Reading a nanobody interface with HupH, edit by edit

A glutamate on a strand of the target is the most distinctive residue of this site: in the starting model, a whole stretch of the nanobody's CDR2 loop gathers around it. The target is a HupH hydrogenase expression protein C-terminal domain-containing protein from Pseudomonadota, and the sequence used may be one domain of it. Every structure and outcome here is predicted, and none rests on a binding measurement.

Target sequence: MSLQDIHIRVADAHTVGSLDAILNEIASRLHDFVDTGATSLIDLKSLPFSAEEYEGLRATLGRGEVTARLDSIGDSEIYETRFPGVWWVTHYNVEGDIVADLIEIASVPAIVHSQPEDIYVGLARLRQTLTSVRGEPVEP

Starting nanobody (VHH), 114 residues: QVQLVESGGGLVQAEGSLRLSCLVSGDISSLNSMGWYRQAPGKQREFVARILELDSIAYADSVRGRFTISKDNSKKTLYLQMGSLQPEDTAVYYCRLTLRDPYWGQGTQVTVSS

In silico complex, binder last:
Amino acid sequence: MSLQDIHIRVADAHTVGSLDAILNEIASRLHDFVDTGATSLIDLKSLPFSAEEYEGLRATLGRGEVTARLDSIGDSEIYETRFPGVWWVTHYNVEGDIVADLIEIASVPAIVHSQPEDIYVGLARLRQTLTSVRGEPVEP
Amino acid sequence: QVQLVESGGGLVQAEGSLRLSCLVSGDISSLNSMGWYRQAPGKQREFVARILELDSIAYADSVRGRFTISKDNSKKTLYLQMGSLQPEDTAVYYCRLTLRDPYWGQGTQVTVSS
Repeated sequence: MSLQDIHIRVADAHTVGSLDAILNEIASRLHDFVDTGATSLIDLKSLPFSAEEYEGLRATLGRGEVTARLDSIGDSEIYETRFPGVWWVTHYNVEGDIVADLIEIASVPAIVHSQPEDIYVGLARLRQTLTSVRGEPVEP
Repeated sequence: QVQLVESGGGLVQAEGSLRLSCLVSGDISSLNSMGWYRQAPGKQREFVARILELDSIAYADSVRGRFTISKDNSKKTLYLQMGSLQPEDTAVYYCRLTLRDPYWGQGTQVTVSS
């Protein structure tokens, strides 16, 4: 490998470096997930992507078969990439600005899980609904 | 390198309809967060509607039920179907795309006469 080849490879790596680096990071985290079950998050907004590198990441990761949408204050949109266990998670404000932009390594993204306290509220709400269906009066 | 070109504006009588289009040009794999904003003379630009990458939609209260936003990824085009137009809808309408940073079109004039 000549000095000219080293210089060209360094320049090419710097130009493509953020995309290559993030793909290697994703692979490393997916490997850790397979080995240990450890989940992880990569905060894309904290990374110095050019528009080309960001689009390159979107195109490379692609879309798999699973999507989810959460209707909250602002909307959240989640999809599994072409790589099972690698998820793209985006949180928006009401007007469609990106507030959080994440790659999540997991079987299912954490935000899709119902939280235990919400499940308890759900049970109480369901019991109240059953009372109303049966026509029973609600007592204090 | 990403550019947005609006079309479909014009003069219409109250209670009429218009359909705005926004063509996205540039090297992108899919439409991301897109939306419509409008600016009446002497007022600040205001949110009208947006549609997200996975089709989550929101409208400003002033247009809900009268306007419909949609997109066509294959044509790289965003649409706004405007119905039951009122003089208060008179404005320049701007298309917006948020890839990572926002991109804006130059706008298209909509004028609603009484």

Numbering runs sequentially along each chain and follows no antibody scheme. The glutamate is target E77, which makes hydrogen bonds with the binder's backbone from E53 to S56. The site also offers the acidic D71, D75, E95, D97 and D101, the basic R58, R63 and R69, and the aromatic F49, Y54 and Y92. Each variant is made from the best design so far, the incumbent, and its edits are carried forward only if it outperforms that design.

The first variant, E53P in CDR2, underperforms the starting design in silico. Binder E53 forms salt bridges with target R58 and R63, and its backbone hydrogen-bonds to target E77. Proline has neither a charge nor a backbone NH, and it merely rests against E77. Hydrogen bonds from binder S29 to target E55 also disappear. The lost polar contacts probably account for the decline.

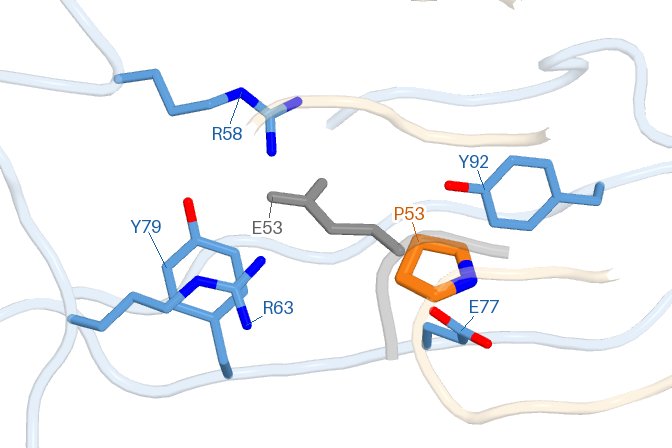
E53P beside target R58, R63 and E77, with the old side chain in gray, the new one in orange and target residues in blue. These views use one predicted model apiece and draw its polar contacts as dashes; only those that persist from model to model count as bonds in the text.

With D55E, predicted affinity is essentially unchanged. Binder D55 reaches target R69 and E77 through its backbone. The longer glutamate keeps the bond to E77 and drops the one to R69, while binder L52 gains contact with target D75. A residue that works through its main chain may care little about side-chain length. The starting design remains the incumbent.

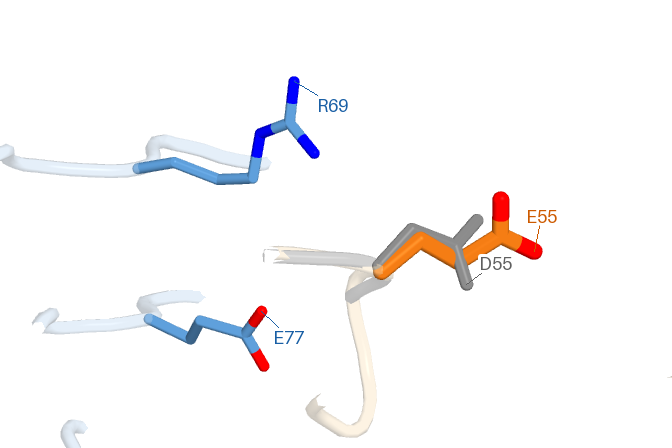
D55E with target R69 and E77.

N32R, in CDR1, is predicted to bind better. The asparagine only grazes target R58. Arginine reaches much farther, forming a salt bridge with target D101, hydrogen-bonding to target Y54 and T90, and lying against target R58 and I98. These gains seem to outweigh both the nearby positive charge of R58 and the loss of some hydrogen bonds from binder S29, S30 and D55. The variant becomes the incumbent.

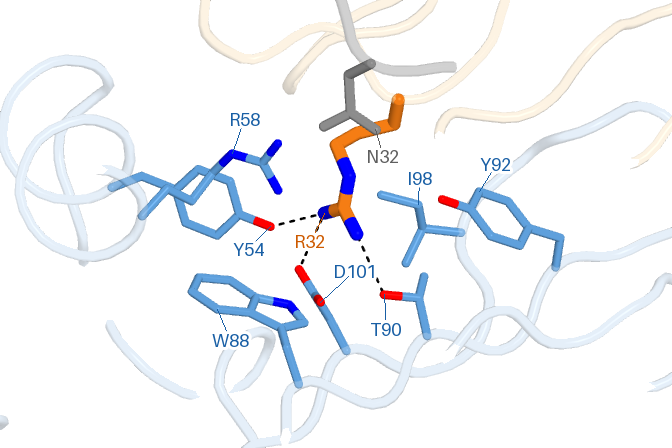
N32R among target Y54, R58, T90, I98 and D101.

When R100Y is made in CDR3, predicted affinity rises. In the incumbent, binder R100 hydrogen-bonds to the backbone of target F49 and leans on target Y54. Tyrosine preserves both contacts and adds packing against target F49 and A51. An aromatic ring plausibly suits this rather nonpolar patch better than a flexible, charged side chain does. The incumbent now carries N32R+R100Y.

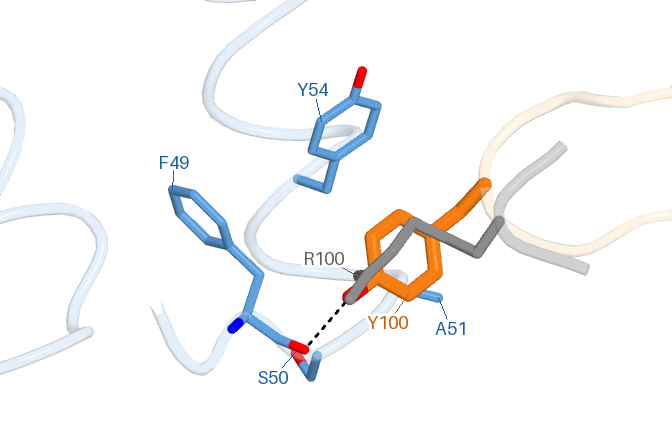
R100Y with target F49, S50, A51 and Y54.

S56E underperforms in silico by a wide margin. Binder S56 sits against target D75 and E77, hydrogen-bonding to E77 through both its backbone and its hydroxyl. Glutamate keeps the backbone bond and gains a salt bridge to target R69, but it gives up the hydroxyl bond and brings negative charge close to target D71, D75 and E77. A new salt bridge is apparently poor compensation in such acidic surroundings.

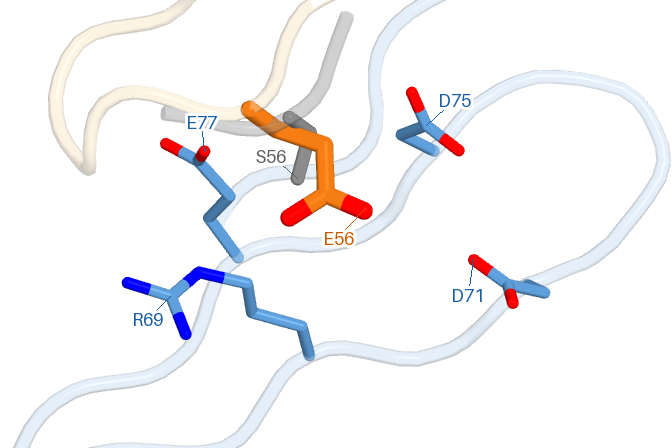
S56E with target R69, D71, D75 and E77.

For S56D+L99T, predicted affinity falls sharply. Aspartate at binder position 56 loses the side-chain hydrogen bond to target E77 and lies near the like charges of target D71 and D75. In CDR3, L99 rests on target E55, whereas threonine finds no lasting contact. Either edit could contribute, and this variant cannot separate them.

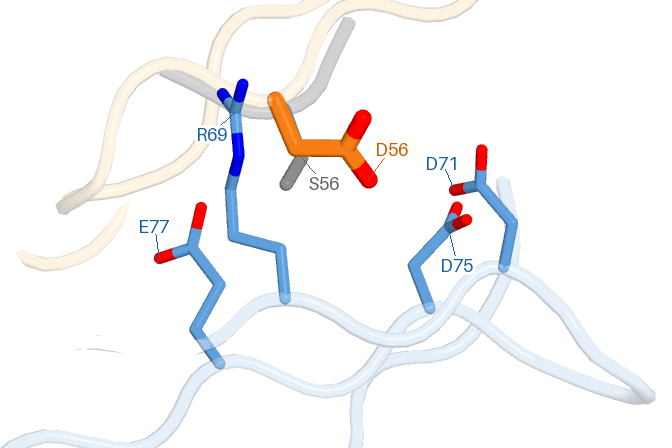
S56D with target R69, D71, D75 and E77.

The L54I variant is predicted to bind worse. Binder L54 lies across target T67, R69, E77 and Y79. Isoleucine retains the backbone hydrogen bonds to R69 and E77 and most of the packing, but no longer touches Y79. Elsewhere, binder F47 loses contact with target V94, and binder Y100 stops packing against target F49. Leucine and isoleucine have the same size, so the result suggests that the position of the branch matters here.

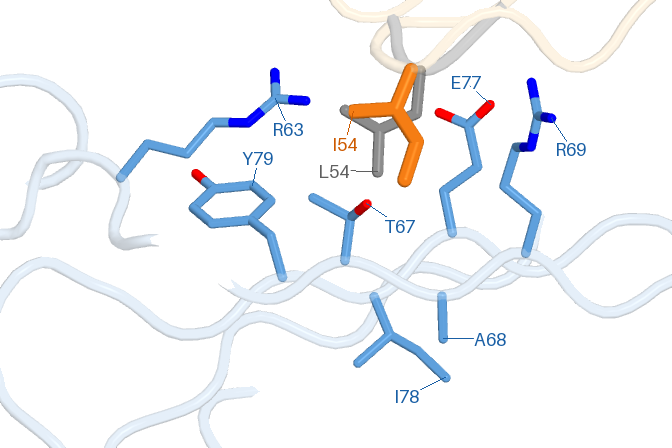
L54I with target T67, R69, E77 and Y79.

D55G performs about as well as the incumbent in silico. Glycine keeps the backbone hydrogen bond to target E77 and restores the one to target R69, which was lost when N32R came in. Together with D55E, this suggests that the side chain at binder position 55 contributes little: it can be lengthened or removed without much effect. The incumbent keeps its aspartate.

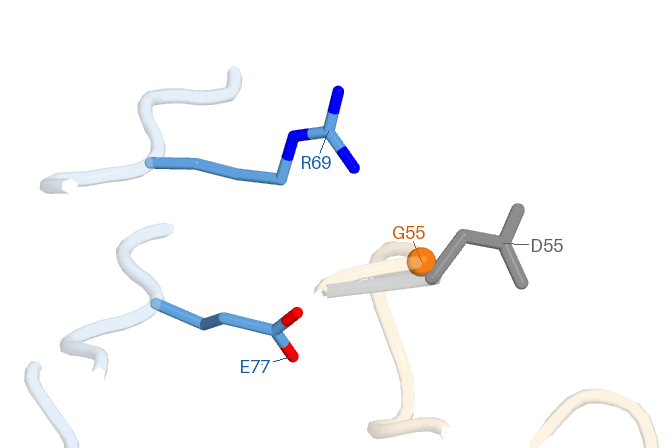
D55G with target R69 and E77.

With S33N in CDR1, predicted affinity decreases greatly. Binder S33 nestles against target G96 and hydrogen-bonds to its backbone. Asparagine keeps that bond but packs against target Y92 instead. Meanwhile binder R32, F47 and L54 lose their contacts with target I98, V94 and Y79, respectively. Such scattered losses suggest that the larger side chain shifts the fit of the whole binder.

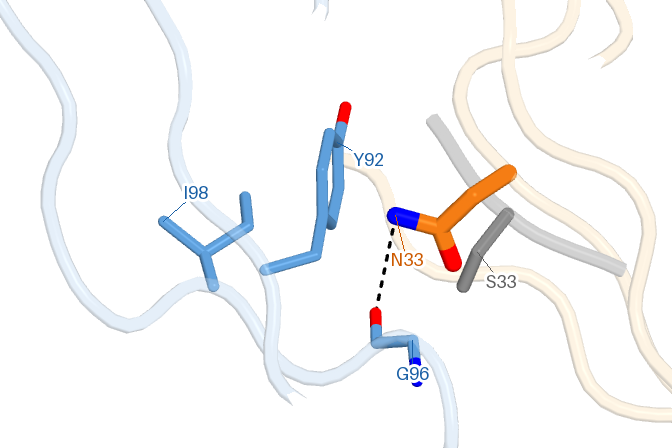
S33N with target Y92, G96 and I98.

S56F+Y100R is predicted to bind far worse. Phenylalanine touches target A68, R69 and E77 but makes neither of the serine's hydrogen bonds to E77. The return to arginine at binder position 100 gives up packing against target F49 and A51, and binder S33 loses its bond to target G96. Arginine has already fared worse than tyrosine on its own, so the decline cannot be assigned to the phenylalanine alone.

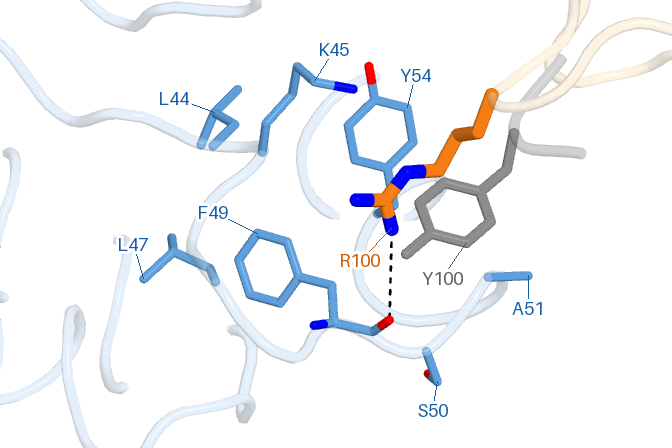
Y100R with target F49, S50, A51 and Y54.

The pair S30K+R96I heavily underperforms the incumbent in silico. Lysine at binder position 30 keeps the serine's backbone hydrogen bond to target R58. Isoleucine removes the salt bridge between binder R96 and target D97 and makes no stable contact of its own. Binder R50 then pairs with D97 and abandons target D75. The contacts point toward R96I as the costlier edit, although neither is tested alone.

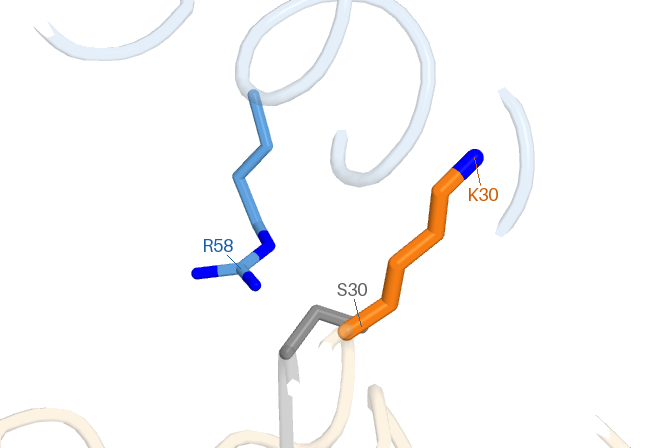
S30K with target R58.

Predicted affinity falls steeply with R50Q+A58E. In the incumbent, binder R50 forms a salt bridge with target D75, hydrogen-bonds to the backbone of target N93 and V94, and lies along target E95 and G96. Binder A58 just brushes V94. The variant cannot be placed reliably on the target, so its contacts are unknown. Removing a positive charge and adding a negative one beside an acidic surface is a plausible cause.

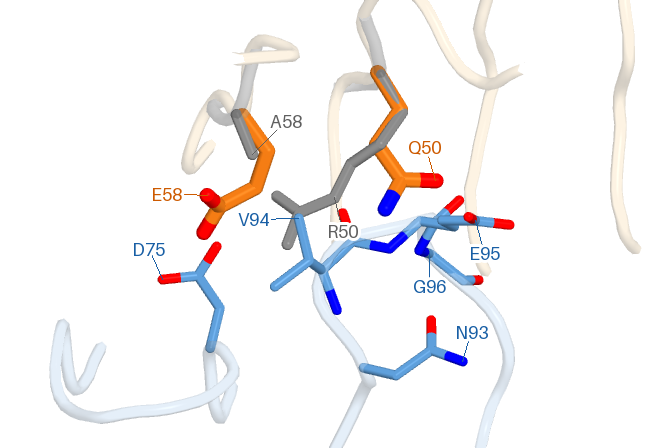
R50Q+A58E laid onto the incumbent's pose, with target D75, N93, V94, E95 and G96.

S56N is predicted to bind much worse. Asparagine hydrogen-bonds to target D71 and D75 and keeps the backbone bond to target E77, but it loses the side-chain bond and the packing with E77. Because asparagine is neutral, charge repulsion cannot explain every result at binder position 56. All the replacements tried are larger than serine and lack its hydroxyl bond to E77, which makes size and that bond the likelier common factors.

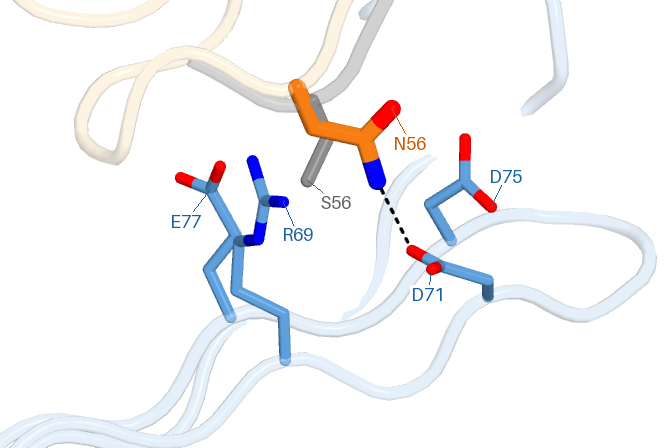
S56N with target R69, D71, D75 and E77.

R50S brings a large decrease in predicted affinity. No dependable binding pose emerges, so there are no new contacts to compare. Serine is uncharged and presumably too short to link target D75 with the backbone of target N93 and V94 as the arginine does. As a single edit, it shows that losing binder R50 is enough for a large predicted loss, even with binder A58 untouched.

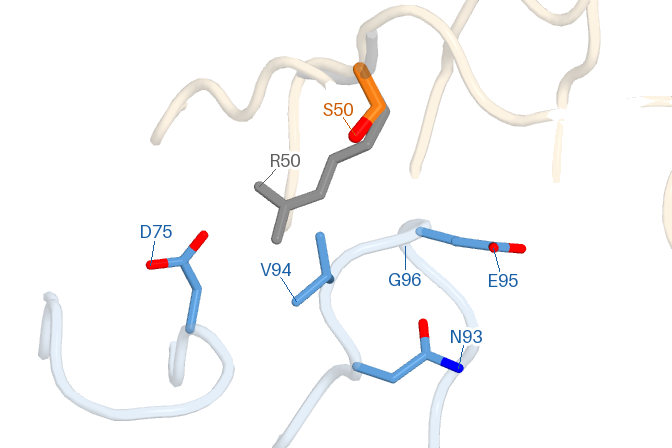
R50S laid onto the incumbent's pose, with target D75, N93, V94, E95 and G96.

L99V leaves predicted affinity about where it is. Leucine and valine both rest against target E55, so the smaller hydrophobic residue seems sufficient. Threonine, similar in shape but polar, lacks this contact in S56D+L99T, though the accompanying edit clouds that comparison. The incumbent retains L99.

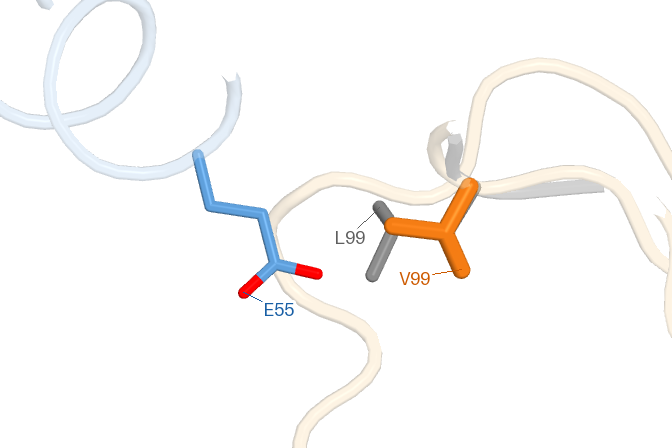
L99V with target E55.

The charge reversal E53K underperforms badly in silico. The incumbent's glutamate pairs with target R58 and R63, and a lysine in the same place would face both arginines with a like charge. The variant's modelled pose is too uncertain to read contacts from, so repulsion remains an inference. Both E53P and E53K are consistent with a need for negative charge here.

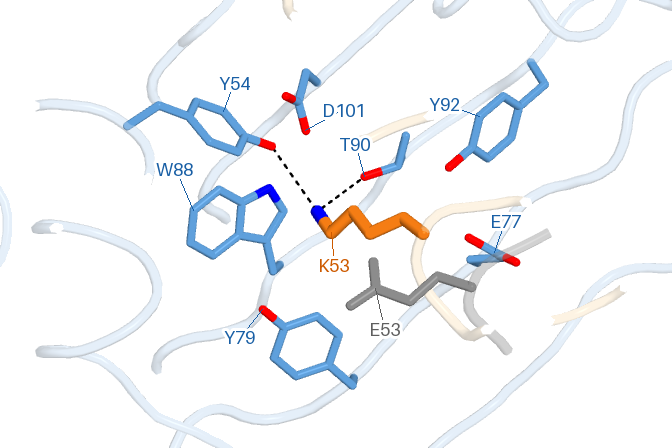
E53K with target Y54, E77, Y79, W88, T90, Y92 and D101.

With A58K+P102E, predicted affinity increases. Where alanine hardly meets target V94, binder K58 forms salt bridges with target D71 and D75 and hydrogen-bonds to the backbone of target S72. Binder position 102 has no persistent contact as either proline or glutamate. Elsewhere, binder Y100 gains contact with target S50, and binder F47 loses contact with V94. The lysine offers the more visible explanation, but the gain belongs to the pair, and both edits join the incumbent.

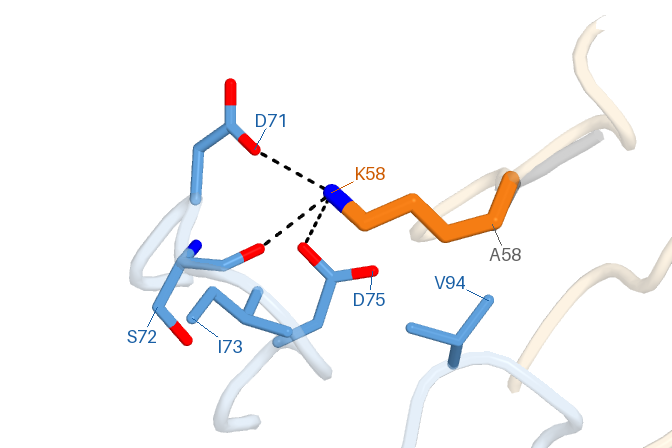
A58K with target D71, S72, D75 and V94.

Y100F is predicted to bind about as well as the incumbent. Phenylalanine keeps the packing against target S50, A51 and Y54 and loses the hydrogen bond to the backbone of target F49. The ring therefore seems to matter more than the hydroxyl. Tyrosine stays.

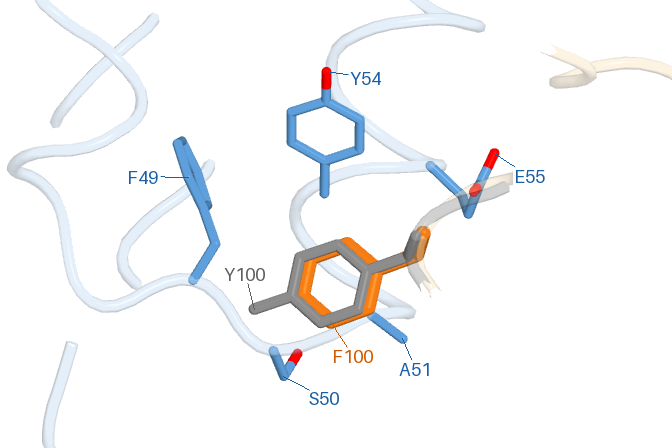
Y100F with target F49, S50, A51 and Y54.

The best design overall is N32R+A58K+R100Y+P102E. It is predicted to bind far better than the starting nanobody, and its interface is modelled with confidence.

Final sequence: QVQLVESGGGLVQAEGSLRLSCLVSGDISSLRSMGWYRQAPGKQREFVARILELDSIKYADSVRGRFTISKDNSKKTLYLQMGSLQPEDTAVYYCRLTLYDEYWGQGTQVTVSS

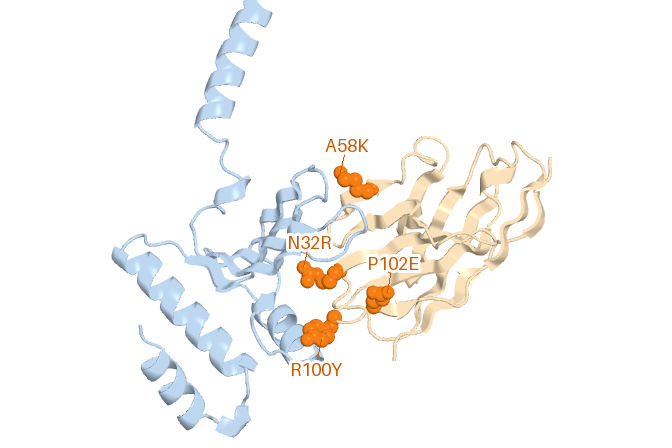
The whole final complex, with the target in pale blue, the binder in pale orange and the side chains that differ from the start as orange spheres.

The predictions favor a binder whose CDR2 backbone wraps around target E77, with a small serine at position 56 adding its hydroxyl and a leucine at 54 lying across the target's strands. Around this core, charges should complement each local patch. Binder E53 faces target R58 and R63. Long, positive side chains face the acids: binder R50 at target D75, binder R32 at target D101 and, on the evidence of paired edits, binder K58 at target D71 and D75 and binder R96 at target D97. An aromatic ring at binder position 100, either tyrosine or phenylalanine, suits the patch around target A51 and Y54.

Binder position 55 tolerates glutamate or glycine, and position 99 tolerates valine. The predictions disfavor larger side chains in place of binder S33 or S56, isoleucine at 54, proline or a positive charge at 53, and the loss of R50.